# Mutating a nanobody against a Gemmata phage tail assembly chaperone

Target, the phage tail assembly chaperone from Gemmata: MTKEDLIAALKKKPITVTVGDVEVFVKPLTVAEKEKFAAWRKDNPGPIGVVGRLLAASLCDESGALLFAGPEEVADLDGALAEQVWDRVIEISGMGADPKKASSPSGQA

Starting nanobody (both chains numbered sequentially): QVQLQESGGGSVQPGGSLTLSCAASGYSEFDFAMGWFRQAPGKENEGVAAIKIFFGTTTYADSVKGRFTISRDNAKDTVYLRMNSLKPEDTAIYYCASGVGANLSRANVLYWGQGTQVTVSS

In silico complex, binder last:
């Protein structure tokens, strides 16, 4: 298996998210984008900039090319629409997908 | 790694009130929501209430809507579940949870608390 074969197998395509009457494209965060966010988060534990950074790393065109250069460019988006996009970014990026999450907290039979 | 510690559980009569607290400690870069799940004897674990940390949006199970209120302290590491008009069917172990989303899905949970018992009976 070549490196290119592995990259192709692990790379996910953008999805379409319908917000009102508009369709937008959202891609999952790459390994590099997750690492960059985590590093920034360590130095910036407060709430400011979190939403904008994840949105700017995910909002893309149909081919997956990012539409925004950084969080400043998404700061003026409608908050309710931004929240809908946020929910899909979290879902598709696998940030909460722990294999052990299928069990209950205690694992009671 | 995040640790969650619940408190405030106990026994009350039907119609009574309790407030649960959950204090979070530790660090997580992807911890964007907190909430409560519960498990009654012989029942499956179910989501009760959740709050998105950065948006403030709350979500409630239909069975508790209007009776329970989730809120978060301005210090930001503690959430509360105020439970009013308690019914026997609210009897359960209540678990604090934190994770990436507030849709009352266990799939979004990254960390669980140990649980606190709530008993509603005469």
């Amino acid at each position: 298996m070549t490196k290119e074969d592995l990259i192709a197998a692990l790379k996910k395509k953008p999805i379409t998210v319908t917000v009102g009457d508009v369709e937008v494209f959202v891609k999952p965060l790459t390994v590099a984008e997750k690492e960059k966010f985590a590093a920034w988060r360590k130095d910036n534990p407060g709430p400011i900039g979190v939403v904008g950074r994840l949105l700017a790393a995910s909002l893309c065109d149909e081919s997956g090319a990012l539409l925004f250069a950084g969080p400043e460019e998404v700061a003026d988006l409608d908050g309710a629409l931004a929240e809908q996009v946020w929910d899909r970014v979290i879902e598709i990026s696998g940030m909460g997908a722990d294999p052990k999450k299928a069990s209950s907290p205690s694992g009671q039979a | 790694q995040v640790q969650l510690q619940e408190s405030g559980g106990g026994s009350v009569q039907p119609g009574g009130s309790l407030t649960l607290s959950c204090a979070a400690s530790g660090y997580s870069e992807f911890d964007f929501a907190m909430g409560w799940f519960r498990q009654a004897p012989g029942k499956e674990n179910e989501g009760v209430a959740a709050i998105k940390i950065f948006f403030g949006t709350t979500t409630y199970a239909d069975s508790v809507k209007g009776r329970f209120t989730i809120s978060r302290d301005n210090a930001k590491d503690t959430v509360y579940l105020r439970m009013n008009s308690l019914k026997p069917e609210d009897t359960a172990i209540y678990y604090c949870a934190s994770g990436v989303g507030a849709n009352l899905s266990r799939a979004n949970v990254l960390y669980w608390g140990q649980g606190t018992q709530v008993t509603v009976s005469s």

All structures and binding effects were predicted in silico, not measured.

## 1. Phe32Tyr/Asn108Asp

Entry for Phe32Tyr/Asn108Asp, binder against the target: a large predicted regression from the starting design. No reliable pose emerged. In CDR1, Phe32 had rested against target Phe37, Val50, Leu54, Trp86 and Ile90, a hydrophobic patch that may tolerate a hydroxyl poorly. CDR3's Asn108 had only grazed target Gly96.

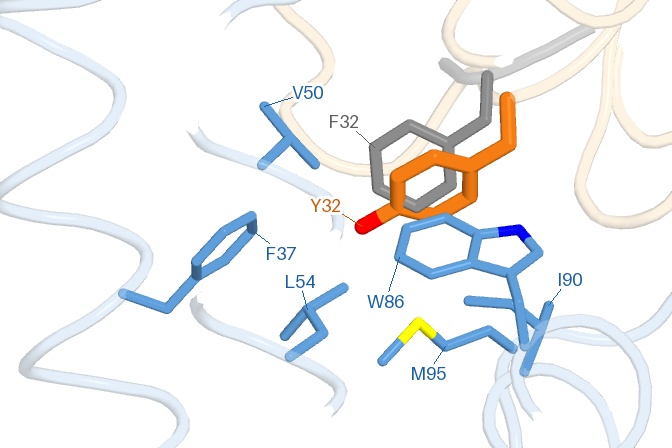
Phe32Tyr near target Phe37, Trp86 and Ile90, with the old side chain gray, the new one orange and target residues blue. Each close-up shows one of several predicted models, with close polar atoms joined by dashes; the text follows the consensus of the predictions, so the two can differ.

## 2. Phe55Asp/Leu110Met

With Phe55Asp/Leu110Met swapped in, the binder ended up far weaker in prediction. Its placement became uncertain. CDR2's Phe55 had covered target Val51, Glu83 and Trp86, so aspartate plausibly removed nonpolar contact and put like charges together. CDR3's Leu110, previously against target Gly96, may also have mattered.

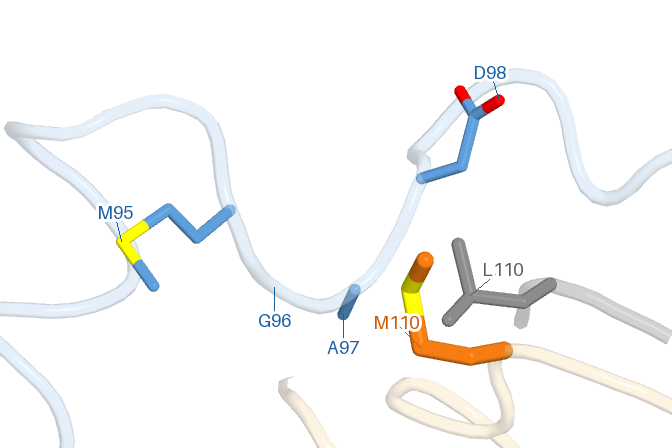
Leu110Met near target Met95, Gly96 and Ala97.

## 3. Tyr27Arg/Ala107Gly

A change was made to the binder: Tyr27Arg/Ala107Gly. The predicted outcome was essentially no change, and the starting design remained the current lead. CDR1's Tyr27 had packed against target Lys42 and hydrogen-bonded to its backbone, whereas arginine lay against target Pro45. In CDR3, Gly107 formed a backbone hydrogen bond with target Ala97, perhaps offsetting the loss.

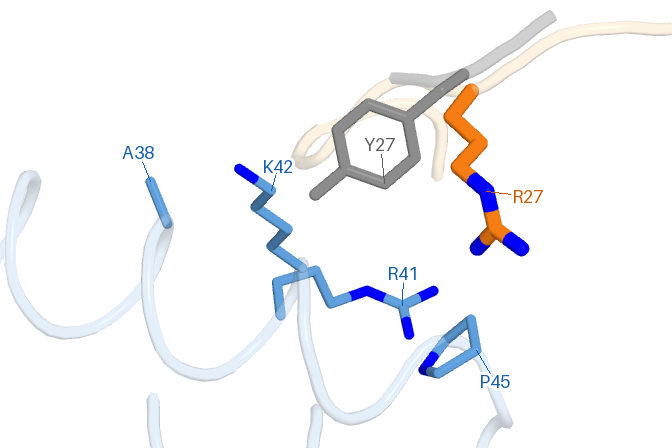
Tyr27Arg near target Lys42 and Pro45.

## 4. Phe32Tyr/Phe54Trp

Computed for Phe32Tyr/Phe54Trp: much weaker binding to the target. The complex could not be modelled with confidence. CDR2's Phe54 had fitted against target Pro47, Val50, Val51 and Trp86, where tryptophan may be too bulky. However, Phe32Tyr had now featured in two large declines and could have sufficed alone.

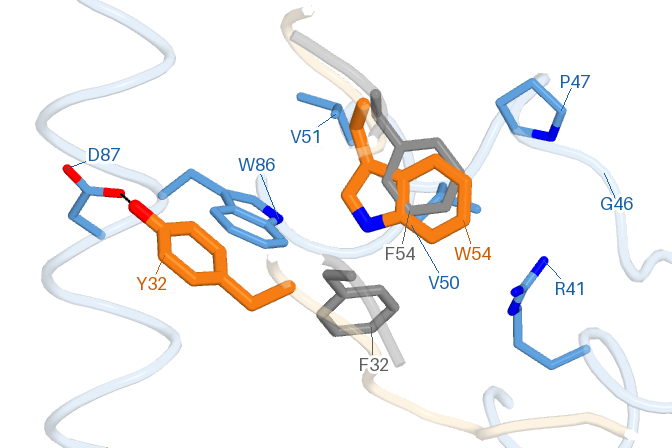
Phe54Trp and Phe32Tyr, with target Pro47, Val50, Val51 and Trp86.

## 5. Phe30Asp/Val100Lys

Entry for Phe30Asp/Val100Lys: a steep predicted regression from the current lead. No dependable pose remained. CDR1's Phe30 had contacted target Phe37 and Met95, and CDR3's Val100 had met target Ile90, Met95 and Gly96. Both mutations brought charge to a largely nonpolar surface, where shedding water was probably costly.

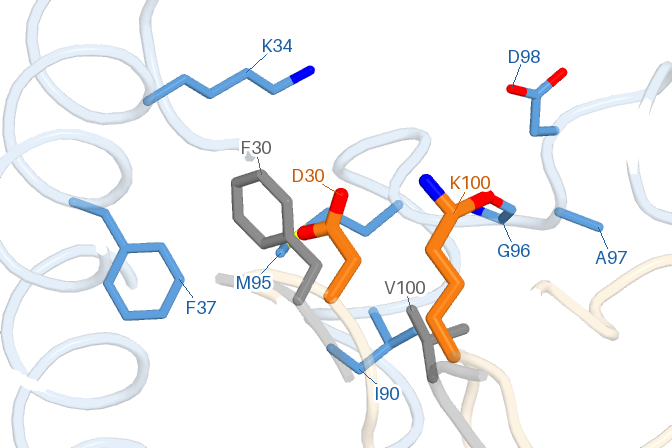
Val100Lys and Phe30Asp, with target Phe37, Ile90 and Met95.

## 6. Phe55Asn/Arg106Ile

Swapping in Phe55Asn/Arg106Ile left a much weaker predicted binder. Its pose was unresolved. CDR3's Arg106 had only brushed target Ala102 and Ser103, making the loss of the Phe55 ring the likelier cause. Asparagine is neutral, so charge repulsion alone seemed insufficient to explain the trouble at this position.

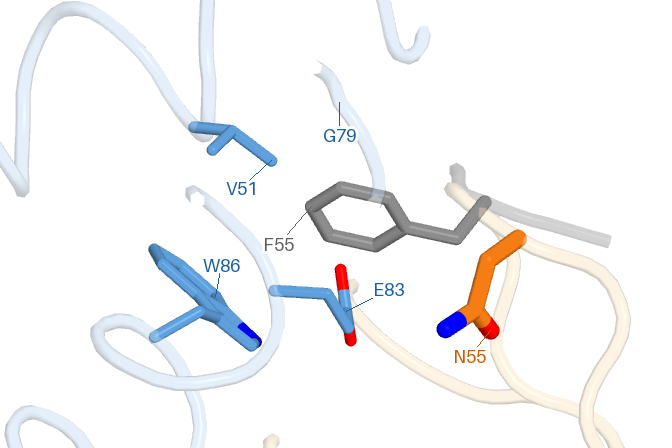
Phe55Asn near target Val51, Glu83 and Trp86.

## 7. Tyr27Leu/Thr57Val

The binder received Tyr27Leu/Thr57Val, and the predicted outcome was a sharp decline. No trustworthy pose was found. CDR2's Thr57 had hydrogen-bonded to target Glu83, which valine, similar in shape but lacking a hydroxyl, cannot do. Leucine likewise lacks the hydroxyl of Tyr27, but that residue's earlier replacement by arginine had been tolerated, which cast more suspicion on Thr57Val.

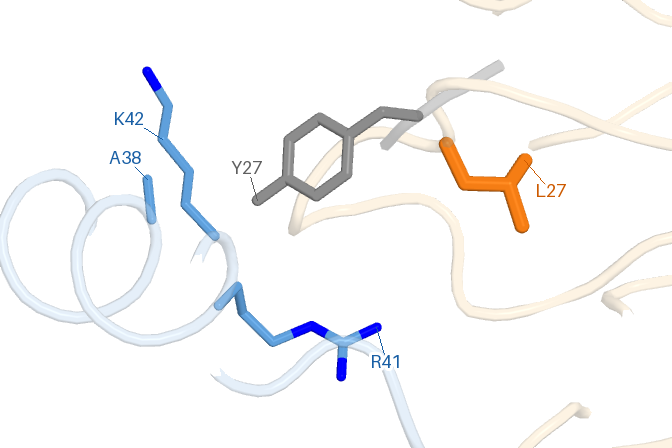
Tyr27Leu near target Ala38, Arg41 and Lys42.

## 8. Phe55Arg/Val100Leu

Computed for Phe55Arg/Val100Leu: far weaker binding. The binder had no convincing placement. Arginine might complement target Glu83, but would be a poor substitute for a phenyl ring against target Val51 and Trp86. The larger leucine could also have crowded target Ile90 and Met95.

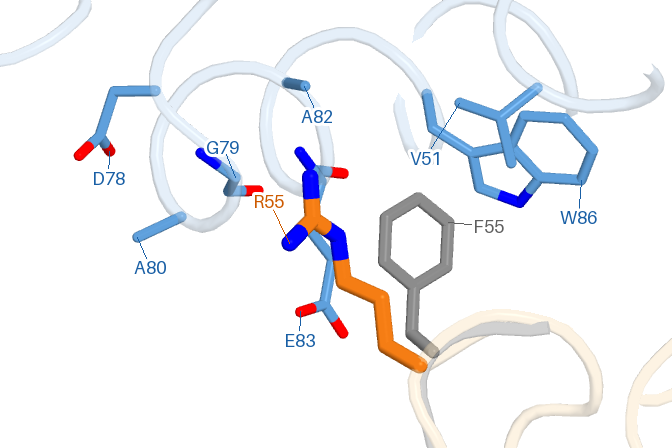
Phe55Arg laid onto the earlier design's pose, near target Val51, Glu83 and Trp86.

## 9. Gly99Met/Gly101Leu

Entry for Gly99Met/Gly101Leu: a predicted improvement, carried forward as the current lead. Neither CDR3 glycine had made lasting contact with the target. Leu101 now packed against target Asp87, Ile90 and Glu91, and binder Phe55 additionally reached target Ala82. Leucine probably filled unused space along the target helix. Met99 made no persistent contact, although it may have helped shape the loop.

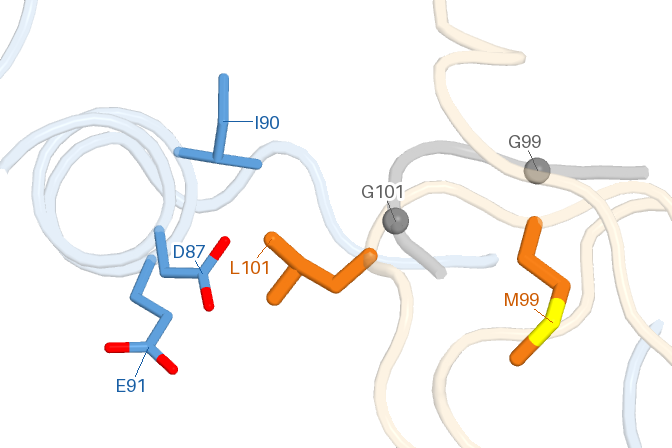
Gly101Leu and Gly99Met, with target Asp87, Ile90 and Glu91.

## 10. Tyr27Phe/Asn108Met

With Tyr27Phe/Asn108Met swapped in, the candidate was predicted to bind much like the current lead, which was kept. Phe27 preserved tyrosine's packing on target Arg41 and Lys42 and added Pro45, suggesting that the hydroxyl was dispensable. Met108, like asparagine, only skimmed target Ala97.

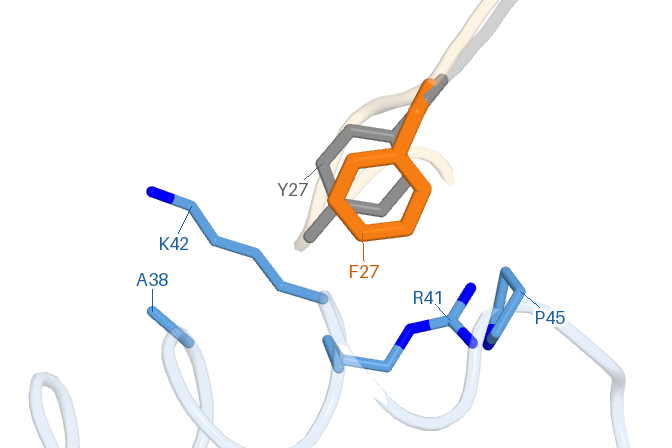
Tyr27Phe near target Arg41, Lys42 and Pro45.

## 11. Ser28Arg/Asn108Asp

The change Ser28Arg/Asn108Asp made no appreciable difference to predicted binding and was not retained. CDR1 position 28 grazed target Arg41 both before and after, while Asp108 lost a faint contact with target Ala97. Binder Tyr27 gained a hydrogen bond to the backbone of target Ala38. Tolerance of Asn108Asp here pointed to Phe32Tyr as the first candidate's problem.

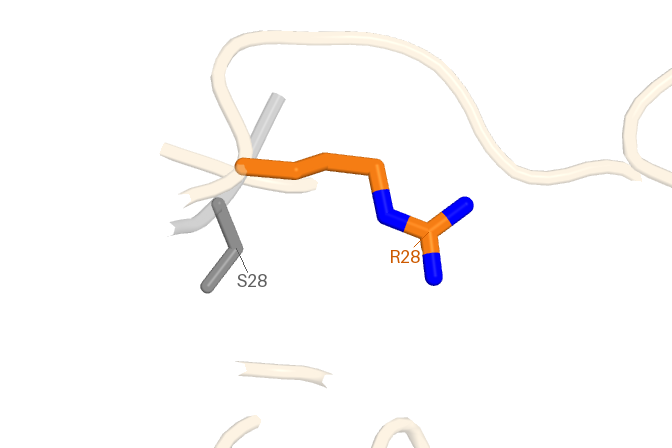
Ser28Arg, with no target residue close enough to be drawn.

## 12. Phe30Glu/Phe55Arg

Computed for Phe30Glu/Phe55Arg: weaker binding than the current lead. Glu30 kept target Met95 and hydrogen-bonded to the Gly96 backbone, but lost Phe37. Arg55 formed a salt bridge with target Glu83 and touched Gly79, giving up Val51, Ala82 and Trp86. Binder Phe32 also lost target Leu54, and binder Val100 lost target Met95. The new polar bonds apparently could not repay the lost hydrophobic packing.

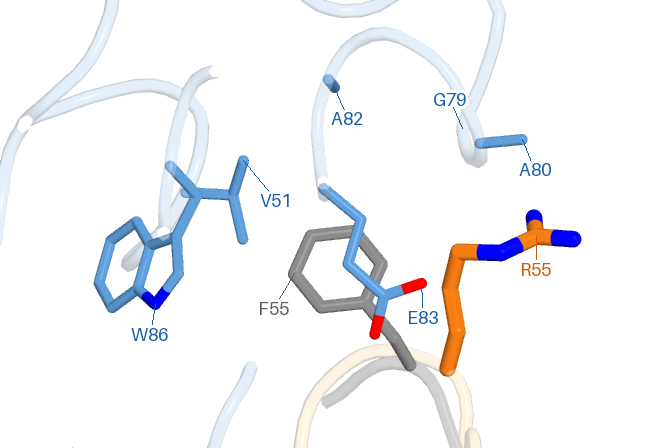
Phe55Arg near target Gly79, Glu83 and Trp86.

## 13. Asp31Thr/Arg106Pro

Entry for Asp31Thr/Arg106Pro: a predicted improvement, which became the current lead. In CDR1, Thr31 gave up aspartate's salt bridge with target Arg41. Pro106 just brushed target Ser103, where arginine had held no stable contact.

Elsewhere, the backbone of binder Ala107 hydrogen-bonded to target Lys101, and binder Phe30 and Leu110 gained target Gly96, while binder Phe32 lost target Val50 and Leu54. Proline may have stiffened CDR3 favorably, but the mutated residues' own contacts did not explain the gain.

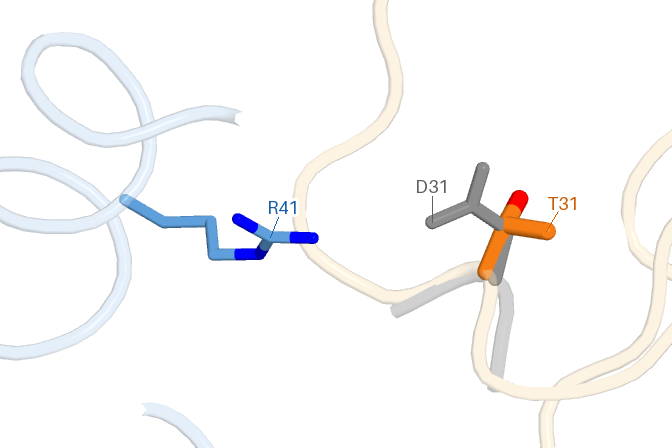
Asp31Thr near target Arg41.

## 14. Phe32Ile/Tyr111Phe

Swapping in Phe32Ile/Tyr111Phe produced a far weaker predicted binder. No credible pose survived. Phe32 had been lying against target Phe37, Trp86 and Ile90, whereas CDR3's Tyr111 had scarcely reached target Gln108. Since isoleucine is also hydrophobic, the patch probably favored the flat shape of an unsubstituted ring.

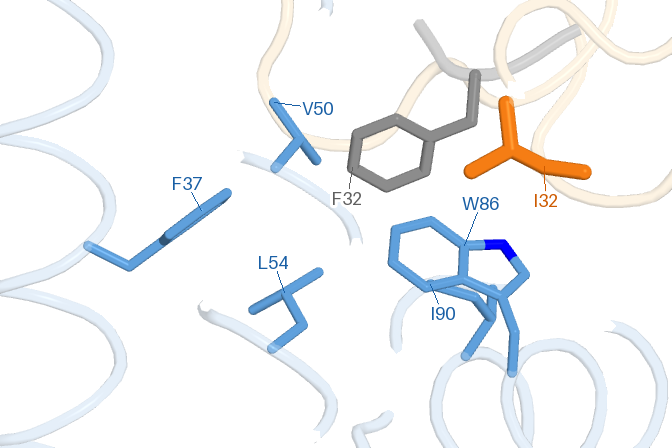
Phe32Ile near target Phe37, Trp86 and Ile90.

## 15. Thr57Ser/Ala102Ser

The binder was given Thr57Ser/Ala102Ser. The predicted outcome was little change, so the current lead stood. Ser57 kept the hydrogen bond to target Glu83, suggesting that threonine's hydroxyl mattered more than its methyl. CDR3 position 102 stayed out of regular contact. Binder Phe32 regained target Val50 and Leu54, and the backbone of binder Glu29 bonded to target Arg41, without evident benefit.

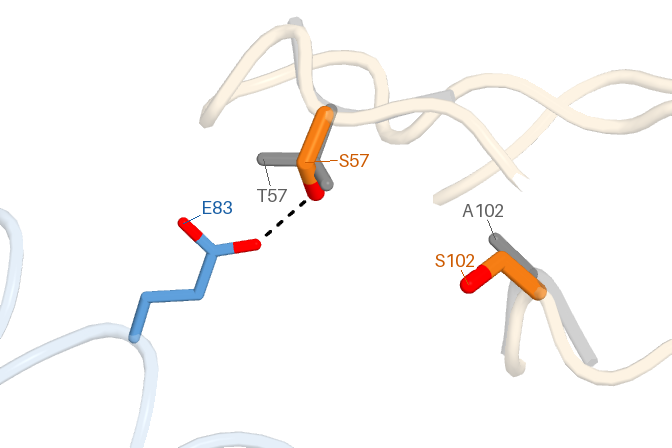
Thr57Ser and Ala102Ser, with target Glu83.

## 16. Phe54Ser/Leu101Gln

Computed for Phe54Ser/Leu101Gln: weaker binding to the target. Ser54 lost target Trp86 and only grazed Pro47, Val50 and Val51. Gln101 kept target Ile90 but not Asp87 or Glu91, and binder Ala107 lost its bond to target Lys101. Shedding nonpolar surface at both sites probably outweighed contacts gained by binder Tyr27 and Phe32.

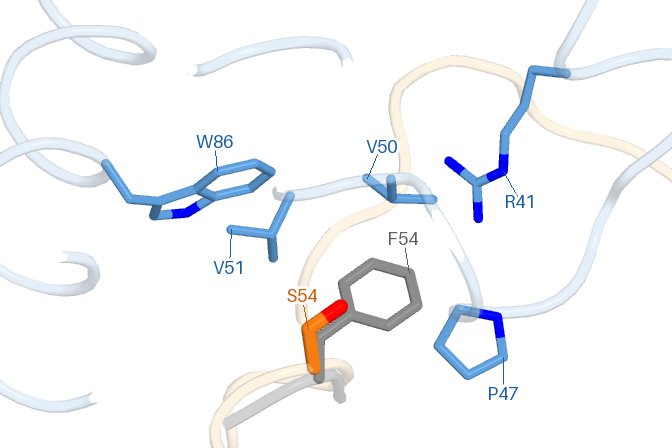
Phe54Ser near target Pro47, Val50, Val51 and Trp86.

## 17. Phe55Ile/Leu110Ala

Entry for Phe55Ile/Leu110Ala: a large predicted regression from the current lead. Ile55 touched the same target residues as phenylalanine, while the shorter Ala110 lost target Gly96. Despite some new contacts elsewhere, binder Phe30 and Phe32 both lost target Phe37, and binder Lys52 stopped packing on target Glu83. The smaller side chains may have shifted the whole fit, though neither could be singled out.

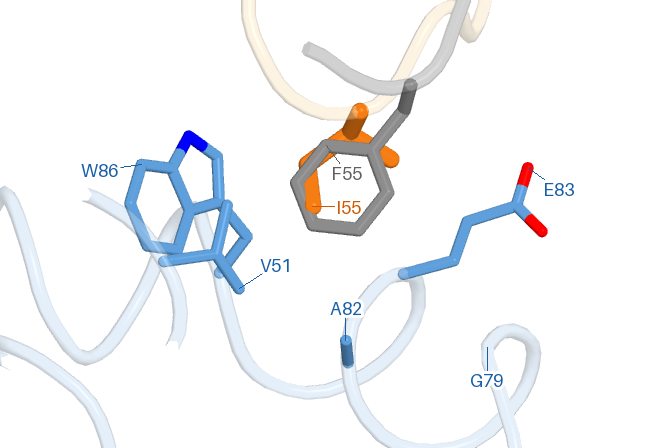
Phe55Ile near target Val51, Ala82, Glu83 and Trp86.

## 18. Phe30Leu/Thr57Ser

With Phe30Leu/Thr57Ser swapped in, the binder ended up stronger in prediction and became the current lead. Leu30 kept target Met95 but released Phe37 and Gly96, while Ser57 maintained the bond to target Glu83. Binder Phe32 recovered target Val50 and Leu54, and the backbone of binder Glu29 bonded to target Arg41.

Those gains had also appeared in candidate 15, which carried Thr57Ser without improving. Leu30 was therefore the likelier contributor, although its reduced contacts did not show why.

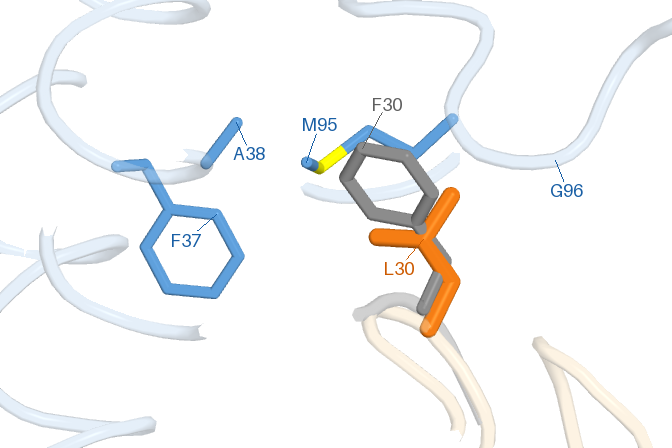
Phe30Leu near target Phe37 and Met95.

## What the predictions favor

Candidate 18 was the best design, with a confidently modelled interface and far better predicted binding than the start. It carried Phe30Leu/Asp31Thr/Thr57Ser/Gly99Met/Gly101Leu/Arg106Pro.

Final nanobody: QVQLQESGGGSVQPGGSLTLSCAASGYSELTFAMGWFRQAPGKENEGVAAIKIFFGSTTYADSVKGRFTISRDNAKDTVYLRMNSLKPEDTAIYYCASMVLANLSPANVLYWGQGTQVTVSS

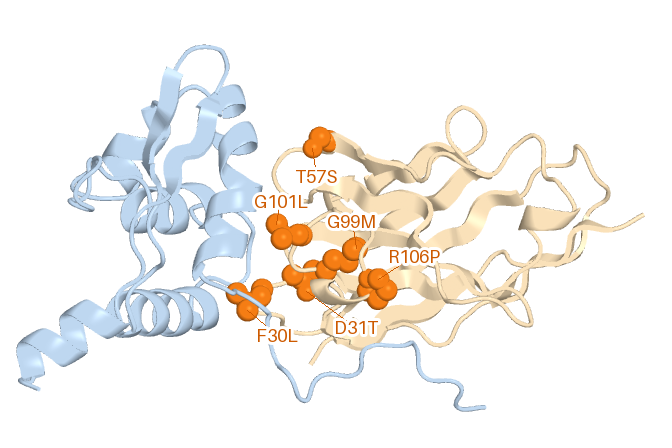
The final complex, with the target pale blue, the binder pale orange and side chains that differ from the start as orange spheres.

Mutations came in pairs, so individual preferences remain inferences. The predictions favored phenylalanine at binder positions 32, 54 and 55, covering the target's hydrophobic surface around Phe37, Val50, Val51, Trp86 and Ile90. Nonpolar side chains extended this core, with binder Leu30 and Val100 on target Met95, and binder Leu101 along target Asp87, Ile90 and Glu91.

At the polar edge, the favored designs kept a small hydroxyl side chain at binder position 57 for target Glu83. Binder Lys52, never mutated, formed salt bridges with target Glu83 and Asp87. Binder positions 27, 28 and 108 tolerated varied chemistry, and proline at 106 accompanied a gain.

The predictions argued against replacing the core rings, even with other hydrophobic residues, against charge at binder positions 30, 55 and 100, and against trading nonpolar packing for a salt bridge.